# Editing an antibody Fv against a Rhodococcus monooxygenase

The target was the antibiotic biosynthesis monooxygenase from Rhodococcus.

Target sequence: MIYEHAHITIDTDKRTDFEETFAWAKKYLLDANGGKTVELVRSIDHSGHYLLRVGWDSVEDHTVVFASSTNGKLLAAAIGDFFTETPYVVHFEETVV

Starting Fv, numbered sequentially along each chain: VH: EVQLQQSGAELVKAGASVKLSCPASGLTSPNRRMHWVKQRPEQGLEWIGRINPYSGSTKFDPKFQGKATITADTSSNTAYLQLSSLTSEDTAVYYCAREHEFLLLYWGQGTTLTVSS VL: DIQMTQSSSSFSVSLGDRVTITCKATEDIDLLLAWYQQKPGSAPRLLISGASERETGVPSRFSGSGSGKDYTLSITSLQTEDVATYYCQQYLSTPFTFGGGTKLEIK

In silico complex, binder last:
């Protein structure tokens, strides 16, 4: 299992609406081929910043299969209008230590 | 309970413009998308377009590009449909609908527009 | 753009009948299909989402099925309150598009 970390920035006055939208739209990640876990956490340091942490079977399940899938299109349609800038996305292996 | 209480019937001359309103109440989230749907007498439903009141982002069926403008006022929870250069083909009932997870779940009662020559 | 076709514009039906309404998309819409019911003088009502999921309060005599481009709405044991026009709609991509509608009329 690997972990996607997507750093998301939105307008702070729209946090409640974003969180409510993500609560129902996270199923598109959980239903995706290779999608395993989904967490959305607020930044303590920067208002309107979130970390989206998604567990995938492989990086390719995220960056290739999901990106071109119906689930990927639906997630983008649900939450994409909230973003004030392109999310910064990186991937990590499981815990080393 | 979500309710969409559309503005009343309109009789407007050809060539003019009209602005229809769709105030919403009972919203659990004020920022969900609002859609507009046209139905000519004894005809089917035509999707006109939608607005995300949060971002102001709009999408339209190409058939309505240049004919329709969709706006929203988040302070009053009201969506608007403006139709320009009216012709007899614009005579129809216009519905607003509030989206739930891409679905048109909540509908207004419709506003009848009659375009006279 | 994705076009939706309902091949029959109307059916004459009897109470208690089983009625099947068809809807065809020009592209695979991956079950992202809704069915709406509209009675004269009223706004449409969402009946079915995801091709087969009944909305709250919709009687079990309504069912949806299909996949790919081909979808159906079935009504078993037709009731008087089911006399209406039925529309399919795809919601895979904008513009969202409706079928032409199928009107049920009692014989």
């Amino acid at each position: 299992m690997i972990y996607e970390h997507a750093h998301i920035t939105i307008d702070t006055d729209k946090r409640t609406d974003f969180e409510e939208t993500f609560a129902w739209a996270k199923k598109y990640l959980l239903d995706a081929n290779g999608g395993k876990t989904v967490e959305l956490v607020r930044s303590i340091d920067h208002s309107g910043h979130y970390l989206l942490r998604v567990g995938w079977d492989s990086v390719e399940d995220h960056t290739v299969v999901f990106a071109s899938s119906t689930n990927g299109k639906l997630l983008a349609a649900a939450i994409g209008d909230f973003f004030t800038e392109t999310p910064y996305v990186v991937h990590f292996e499981e815990t080393v230590v | 309970e979500v309710q969409l209480q559309q503005s009343g019937a309109e009789l407007v001359k050809a060539g003019a413009s009209v602005k229809l309103s769709c105030p919403a109440s009972g919203l659990t989230s004020p920022n969900r998308r609002m859609h507009w749907v046209k139905q000519r007498p004894e005809q089917g439903l035509e999707w006109i377009g939608r607005i995300n009141p949060y971002s102001g982002s709009t999408k339209f069926d190409p058939k309505f590009q240049g004919k329709a403008t969709i706006t929203a006022d988040t302070s009053s929870n009201t969506a608007y449909l403006q139709l320009s250069s009216l012709t007899s083909e614009d005579t129809a009932v216009y519905y607003c609908a509030r989206e739930h997870e891409f679905l048109l779940l909540y509908w207004g009662q419709g506003t009848t527009l009659t375009v006279s020559s | 753009d994705i076009q939706m076709t309902q091949s029959s514009s109307s059916f004459s039906v009897s109470l208690g009948d089983r009625v099947t309404i068809t809807c065809k998309a020009t592209e695979d819409i991956d079950l992202l299909l809704a069915w709406y019911q509209q009675k004269p003088g009223s706004a449409p009502r969402l009946l079915i989402s995801g091709a087969s999921e009944r909305e709250t309060g919709v009687p079990s005599r309504f069912s949806g099925s299909g996949s790919g481009k081909d979808y159906t709405l079935s009504i078993t044991s037709l009731q008087t309150e089911d006399v209406a026009t039925y529309y399919c709609q795809q919601y895979l991509s904008t513009p969202f598009t409706f079928g032409g509608g199928t009107k049920l009329e009692i014989k």

All structures and binding effects below were computed, and none was measured.

## Round 1: heavy-chain Arg32Leu, light-chain Leu32Arg

Heavy-chain Arg32 in CDR-H1 only grazed target Trp24, while light-chain Leu32 in CDR-L1 packed against target Leu74. With both replaced, predicted affinity decreased sharply, and the starting design remained the incumbent. The variant had no reliable pose, but putting a charge against the hydrophobic Leu74 was a plausible cause.

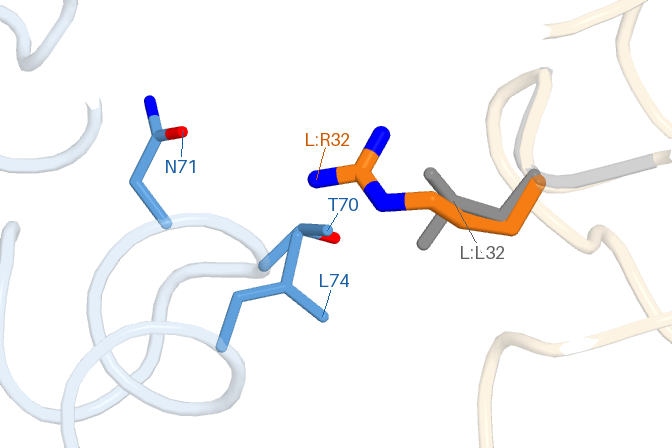
Light-chain Leu32Arg is overlaid on the earlier pose near target Thr70, Asn71 and Leu74, with the old side chain gray, the new one orange and target residues blue. The close-ups each come from a single predicted structure, whose polar contacts are dashed; the description keeps to bonds found in a majority of the models.

## Round 2: heavy-chain Tyr54Ser and Ser57Val

In CDR-H2, Tyr54 lay against target Lys14 and Phe82 and made a backbone hydrogen bond to Lys14. Ser57 hardly reached target Asp81. The pair was predicted to be very helpful and became the incumbent.

Ser54 packed and hydrogen-bonded with target Asp17, Val57 rested on Asp81, and heavy-chain Asn31 gained a bond to the Asp17 backbone. A small hydroxyl side chain may have suited that carboxylate better than a bulky ring, though either edit could have supplied the gain.

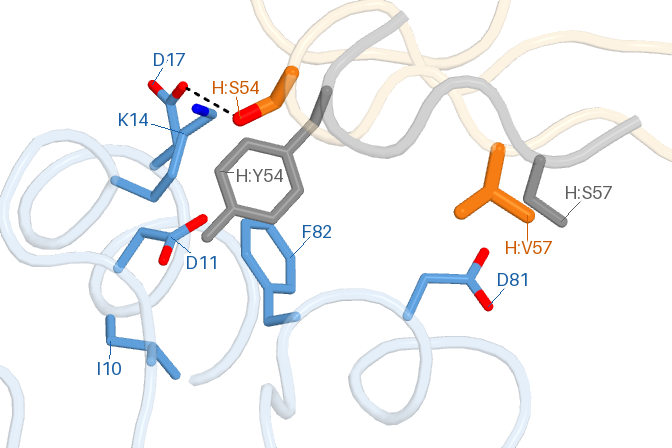
Heavy-chain Tyr54Ser and Ser57Val are shown with target Lys14, Asp17, Asp81 and Phe82.

## Round 3: light-chain Leu32Val and Ser93Glu

Leu32 was now touching target Thr70 and Leu74, and Ser93 in CDR-L3 had no lasting contact. Predicted affinity increased, so both edits were carried forward. Val32 kept the hydrophobic contact with Leu74, and Glu93 formed a salt bridge with target Lys73. Charge pairing may have helped, but its share was not isolated.

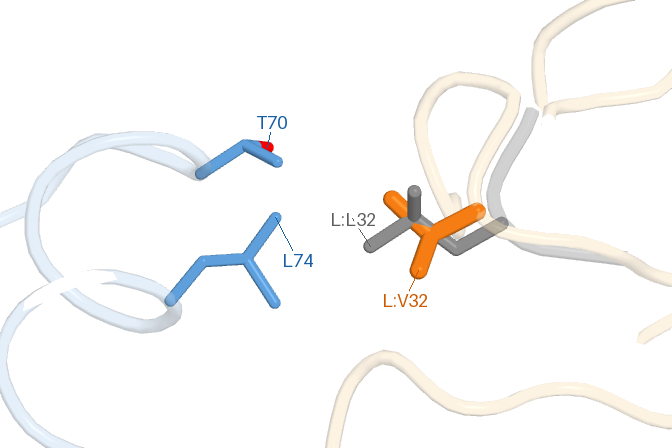
Light-chain Leu32Val is shown with target Thr70 and Leu74.

## Round 4: heavy-chain Arg32Gly, light-chain Glu93Gln

These edits removed the charges of Arg32, which skimmed target Trp24, and Glu93, the partner of target Lys73. They were predicted to be harmless but no real help, and the incumbent stayed. Neither new residue held a contact, while heavy-chain Ser55 settled against target Asp81. The Lys73 salt bridge therefore looked dispensable.

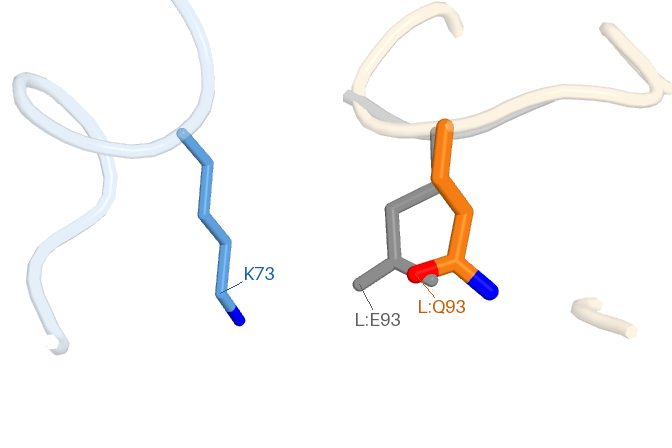
Light-chain Glu93Gln is shown with target Lys73.

## Round 5: heavy-chain Ser29Lys and Glu101Phe

Ser29 in CDR-H1 hydrogen-bonded to target Glu20. Glu101 in CDR-H3 packed against target Trp24 and paired with target Lys27. A large decrease in predicted affinity ruled the variant out.

Lys29 formed a salt bridge with Glu20, and Phe101 lay against target Thr21 and Trp24. Heavy-chain Arg33 and Asn52 picked up target Asp81, but Ser54 lost its bond to target Asp17. The ring could not replace the charge pair with Lys27, which may have been the main cost.

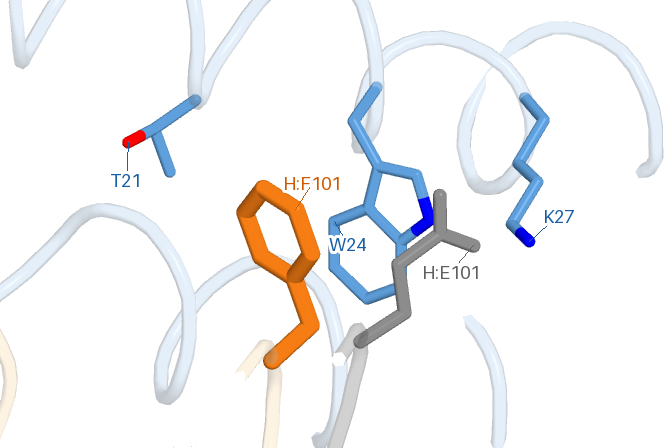
Heavy-chain Glu101Phe is shown with target Thr21, Trp24 and Lys27.

## Round 6: light-chain Tyr91Phe and Glu93Arg

In CDR-L3, Tyr91 brushed target Leu74 and Glu93 paired with target Lys73. The edits were predicted to be very harmful and were dropped. No dependable pose emerged. Arg93 may have repelled Lys73, a harsher change than neutralizing the glutamate, or the tyrosine hydroxyl may have mattered.

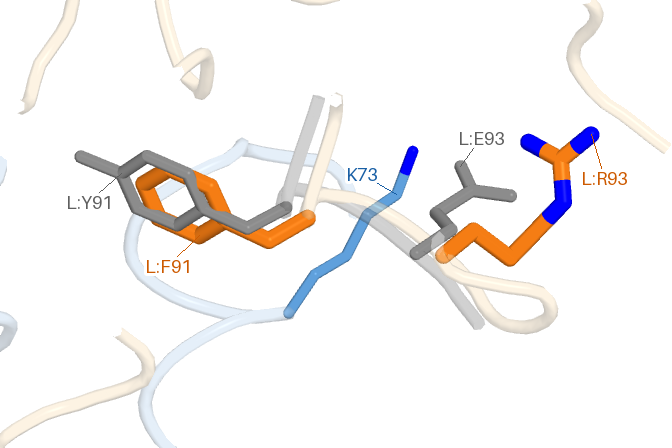
Light-chain Tyr91Phe and Glu93Arg are shown with target Lys73.

## Round 7: heavy-chain Ser29Lys and Ser55Thr

Ser29 still hydrogen-bonded to target Glu20, and Ser55 in CDR-H2 sat at the fringe of target Asp81. This combination increased predicted affinity and became the incumbent.

Lys29 packed against Glu20 and formed a salt bridge with it. Thr55, larger by a methyl group, contacted Asp81 and target Phe82. Heavy-chain Arg33 gained a salt bridge to Asp81, and Asn52 a hydrogen bond. Since Lys29 was acceptable here, Glu101Phe was the likelier culprit in round 5.

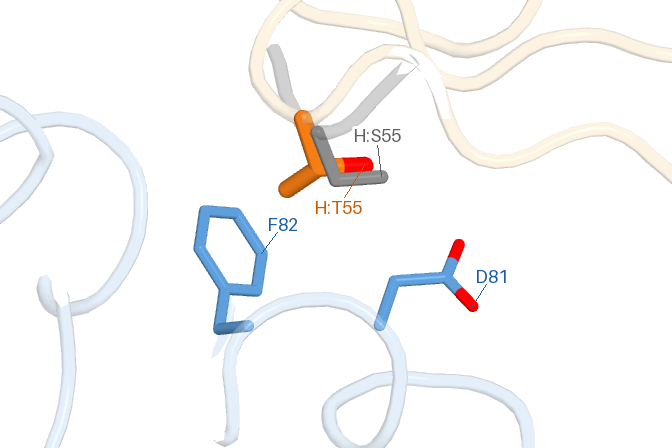
Heavy-chain Ser55Thr is shown with target Asp81 and Phe82.

## Round 8: heavy-chain Ser54Gly, light-chain Tyr91Thr

Ser54 hydrogen-bonded to target Asp17 and, through its backbone, to target Lys14. Tyr91 only skirted target Leu74. Predicted affinity fell steeply, and neither edit was kept.

Gly54 scarcely reached its former partners, and Thr91 remained marginal. Heavy-chain Asn52 and Thr55 let go of target Asp81, and Lys29 lost its salt bridge. Removing the serine side chain may have loosened CDR-H2.

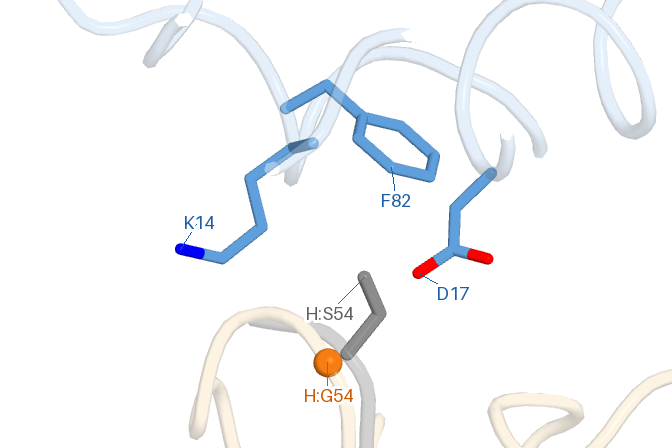
Heavy-chain Ser54Gly is shown with target Lys14, Asp17 and Phe82.

## Round 9: heavy-chain Ser54Arg, light-chain Tyr91Ser

Again the edits replaced Ser54, bonded to target Lys14 and Asp17, and Tyr91, at the edge of target Leu74. They were predicted to be harmful, leaving the incumbent in place. Arg54 made a salt bridge with Asp17, but the Lys14 bond went, as did heavy-chain Asn52's bond to target Asp81. Ser91 added nothing. Arginine may have had a suitable charge but too much length.

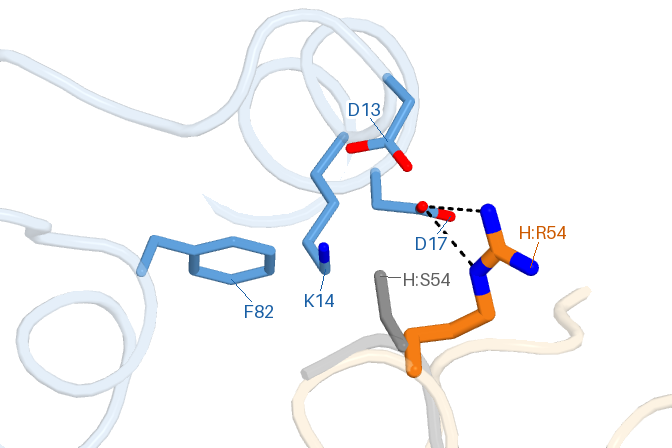
Heavy-chain Ser54Arg is shown with target Asp13, Lys14, Asp17 and Phe82.

## Round 10: light-chain Asp30Glu and Tyr91Gly

Asp30 in CDR-L1 packed and hydrogen-bonded with target Thr70, while Tyr91 had only its glancing contact with target Leu74. Predicted affinity decreased, and the variant was set aside. Glu30 preserved the Thr70 contacts and Gly91 stayed peripheral, but light-chain Val32 came off Leu74. The Tyr91 ring may have been supporting neighboring loops.

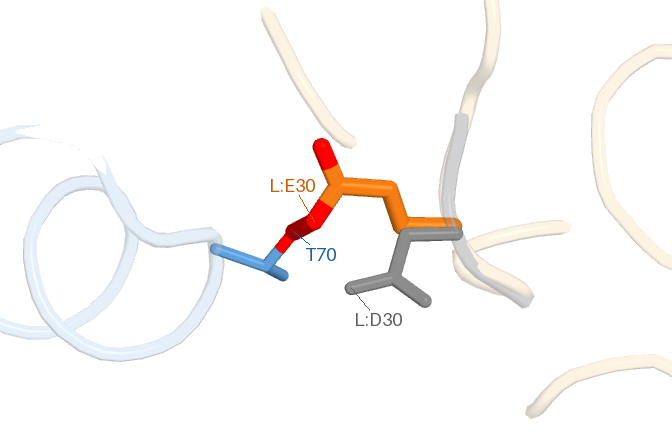
Light-chain Asp30Glu is shown with target Thr70.

## Round 11: heavy-chain Asn52Arg and Glu101Trp

Asn52 in CDR-H2 hydrogen-bonded to target Asp81, and Glu101 engaged target Trp24 and Lys27. The incumbent held, as the pair was predicted to be harmful.

Arg52 paired with Asp81, touched target Phe82 and bonded to the backbone of target Ala78. Trp101 packed against target Thr21 and Trp24. As in round 5, these additions apparently failed to offset losing the Lys27 salt bridge, though heavy-chain Ser54 and Thr55 also changed contacts.

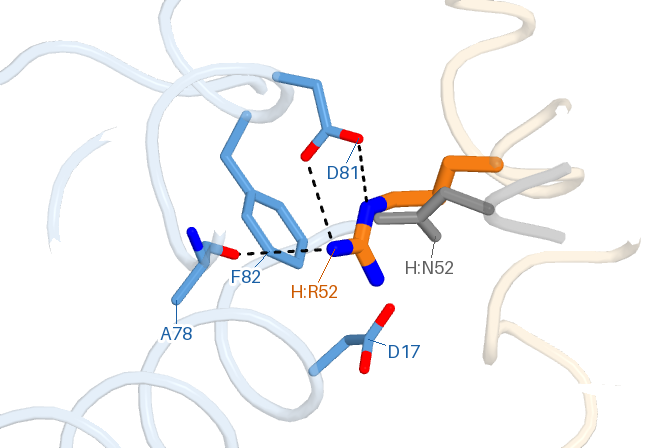
Heavy-chain Asn52Arg is shown with target Asp17, Ala78, Asp81 and Phe82.

## Round 12: heavy-chain Arg32Glu, light-chain Val32Ile

By now Arg32 had a salt bridge with target Glu20, and Val32 rested on target Leu74. Predicted affinity was essentially unchanged, so the incumbent stayed.

Glu32 held no contact, and heavy-chain Lys29 also left Glu20. Ile32 reached both Leu74 and target Thr70. Either the extra packing compensated, or the Glu20 salt bridges were worth little.

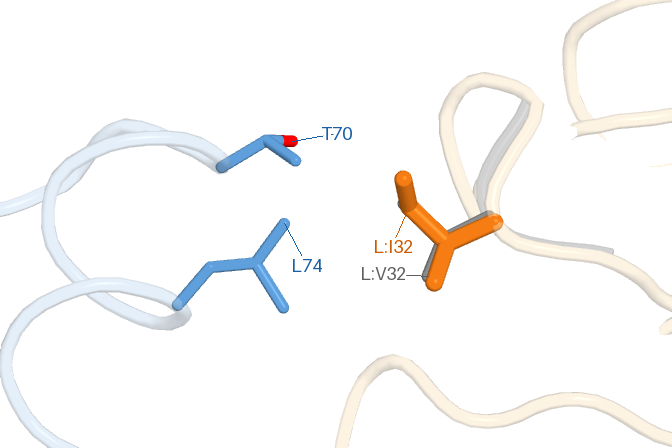
Light-chain Val32Ile is shown with target Thr70 and Leu74.

## Round 13: heavy-chain Arg50Asp, light-chain Asp30Arg

Arg50 in CDR-H2 lightly touched target Ala77, and Asp30 hydrogen-bonded to target Thr70. Reversing both charges was predicted to be severely harmful, and the edits were discarded. Without a trustworthy pose, contacts could not explain this. Repulsion was possible on either side: Asp50 from target Asp81, or Arg30 from target Lys73.

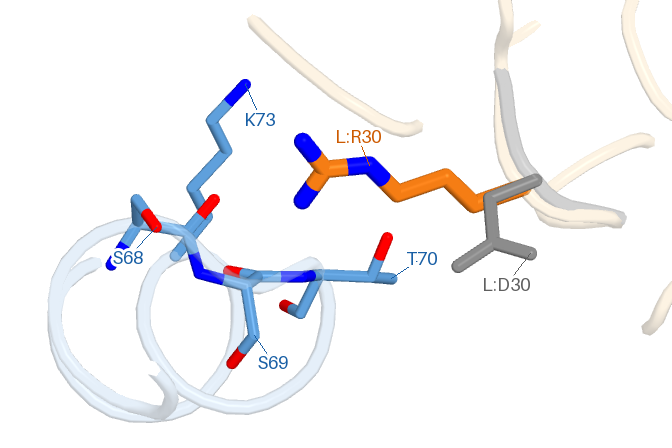
Light-chain Asp30Arg is overlaid on the earlier pose near target Ser68, Ser69, Thr70 and Lys73.

## Round 14: heavy-chain Arg33Tyr and Glu101Gln

Arg33 in CDR-H1 bonded to the backbone of target Ala77 and paired with target Asp81. Glu101 lay against target Trp24 and paired with target Lys27. Predicted affinity dropped heavily, and the incumbent was retained. The variant could not be placed with confidence, perhaps because both salt-bridging charges were gone.

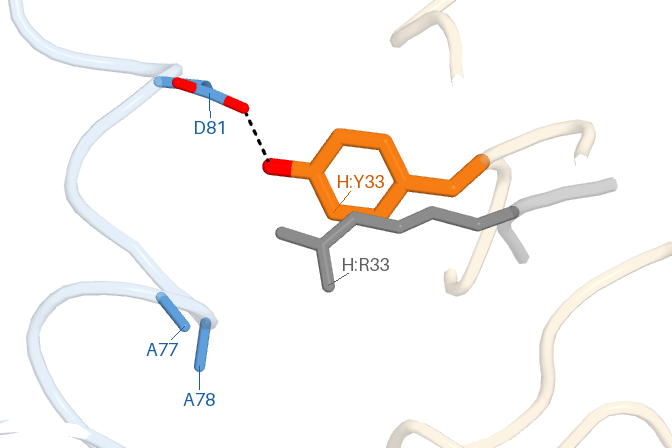
Heavy-chain Arg33Tyr is shown with target Ala77, Ala78 and Asp81.

## Round 15: heavy-chain Asn31Gln and Ser54Tyr

Asn31 in CDR-H1 hydrogen-bonded to the side chain and backbone of target Asp17. Ser54 bonded to Asp17 and target Lys14. The result was a large predicted loss of affinity, so neither edit survived.

Gln31 and the restored Tyr54 merely packed against Asp17, while heavy-chain Arg33 and Asn52 lost their bonds to target Asp81. The larger side chains probably spoiled the close hydrogen-bond geometry.

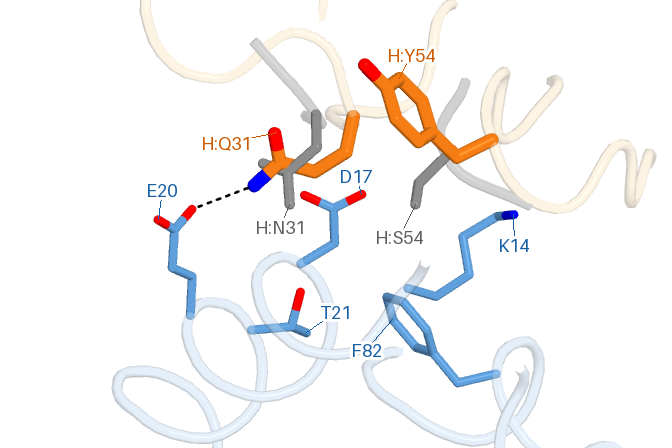
Heavy-chain Asn31Gln and Ser54Tyr are shown with target Lys14, Asp17, Glu20, Thr21 and Phe82.

## Round 16: heavy-chain Asn31Lys and Asn52Ile

Asn31 hydrogen-bonded to target Asp17, and Asn52 to target Asp81. Replacing both was predicted to be harmful, and the incumbent stood.

Lys31 and Ile52 touched their respective aspartates without bonding to them. Heavy-chain Arg50 gained a salt bridge to Asp81, but Arg33 and Lys29 lost theirs. Packing alone seemed a poor substitute for well-placed amides.

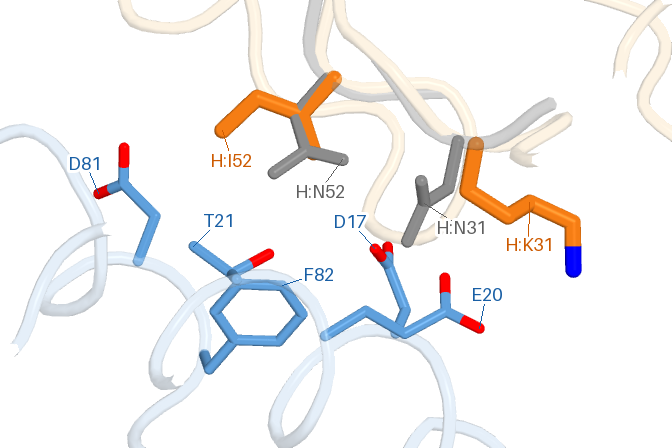
Heavy-chain Asn31Lys and Asn52Ile are shown with target Asp17, Glu20, Thr21, Asp81 and Phe82.

## The final design and what the predictions favor

The round 7 design was the best overall, with a confidently modelled interface and much higher predicted affinity than the start. It carried heavy-chain Ser29Lys, Tyr54Ser, Ser55Thr and Ser57Val, plus light-chain Leu32Val and Ser93Glu.

Final sequence: VH: EVQLQQSGAELVKAGASVKLSCPASGLTKPNRRMHWVKQRPEQGLEWIGRINPSTGVTKFDPKFQGKATITADTSSNTAYLQLSSLTSEDTAVYYCAREHEFLLLYWGQGTTLTVSS VL: DIQMTQSSSSFSVSLGDRVTITCKATEDIDLVLAWYQQKPGSAPRLLISGASERETGVPSRFSGSGSGKDYTLSITSLQTEDVATYYCQQYLETPFTFGGGTKLEIK

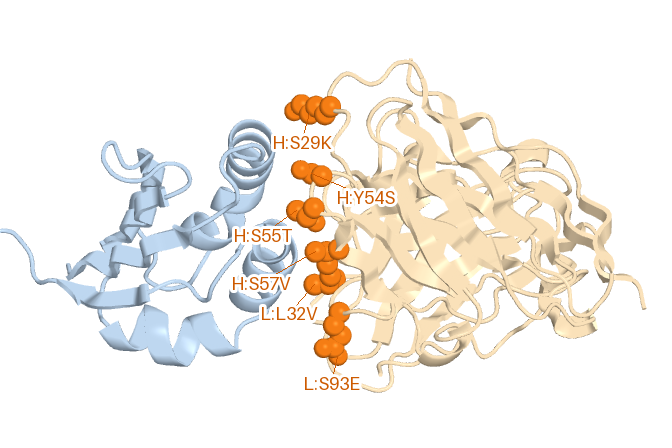
The whole final complex is shown with the target pale blue, the binder pale orange and side chains that differ from the start as orange spheres.

Because edits came in pairs, single-position preferences remain inferences. On the heavy chain, the predictions favor short hydrogen-bonding side chains, Asn31 and Ser54, at target Asp17. Target Asp81 suits Arg33 and Asn52, flanked by compact Thr55 and Val57. Position 101 favors glutamate facing target Lys27. The never-edited Phe102 fills a hydrophobic patch formed by target Trp24, Tyr28, Leu74, Ala77 and Ala78. Lys29 and Arg32 complement target Glu20 but look less essential.

On the light chain, the predictions favor Asp30 at target Thr70 and an aliphatic residue at position 32 against target Leu74. Position 93 can be acidic or neutral, and in the final model it was Leu92 that packed against target Lys73. Tyr91 is best retained, since every variant replacing it had lower predicted affinity, although its contacts did not explain why.

The predictions argue against positive charge at light-chain 30, 32 or 93, acid at heavy-chain 50, bulk or glycine at heavy-chain 54, and trading the hydrogen bonds at target Asp17 and Asp81 or the salt bridge at target Lys27 for packing alone.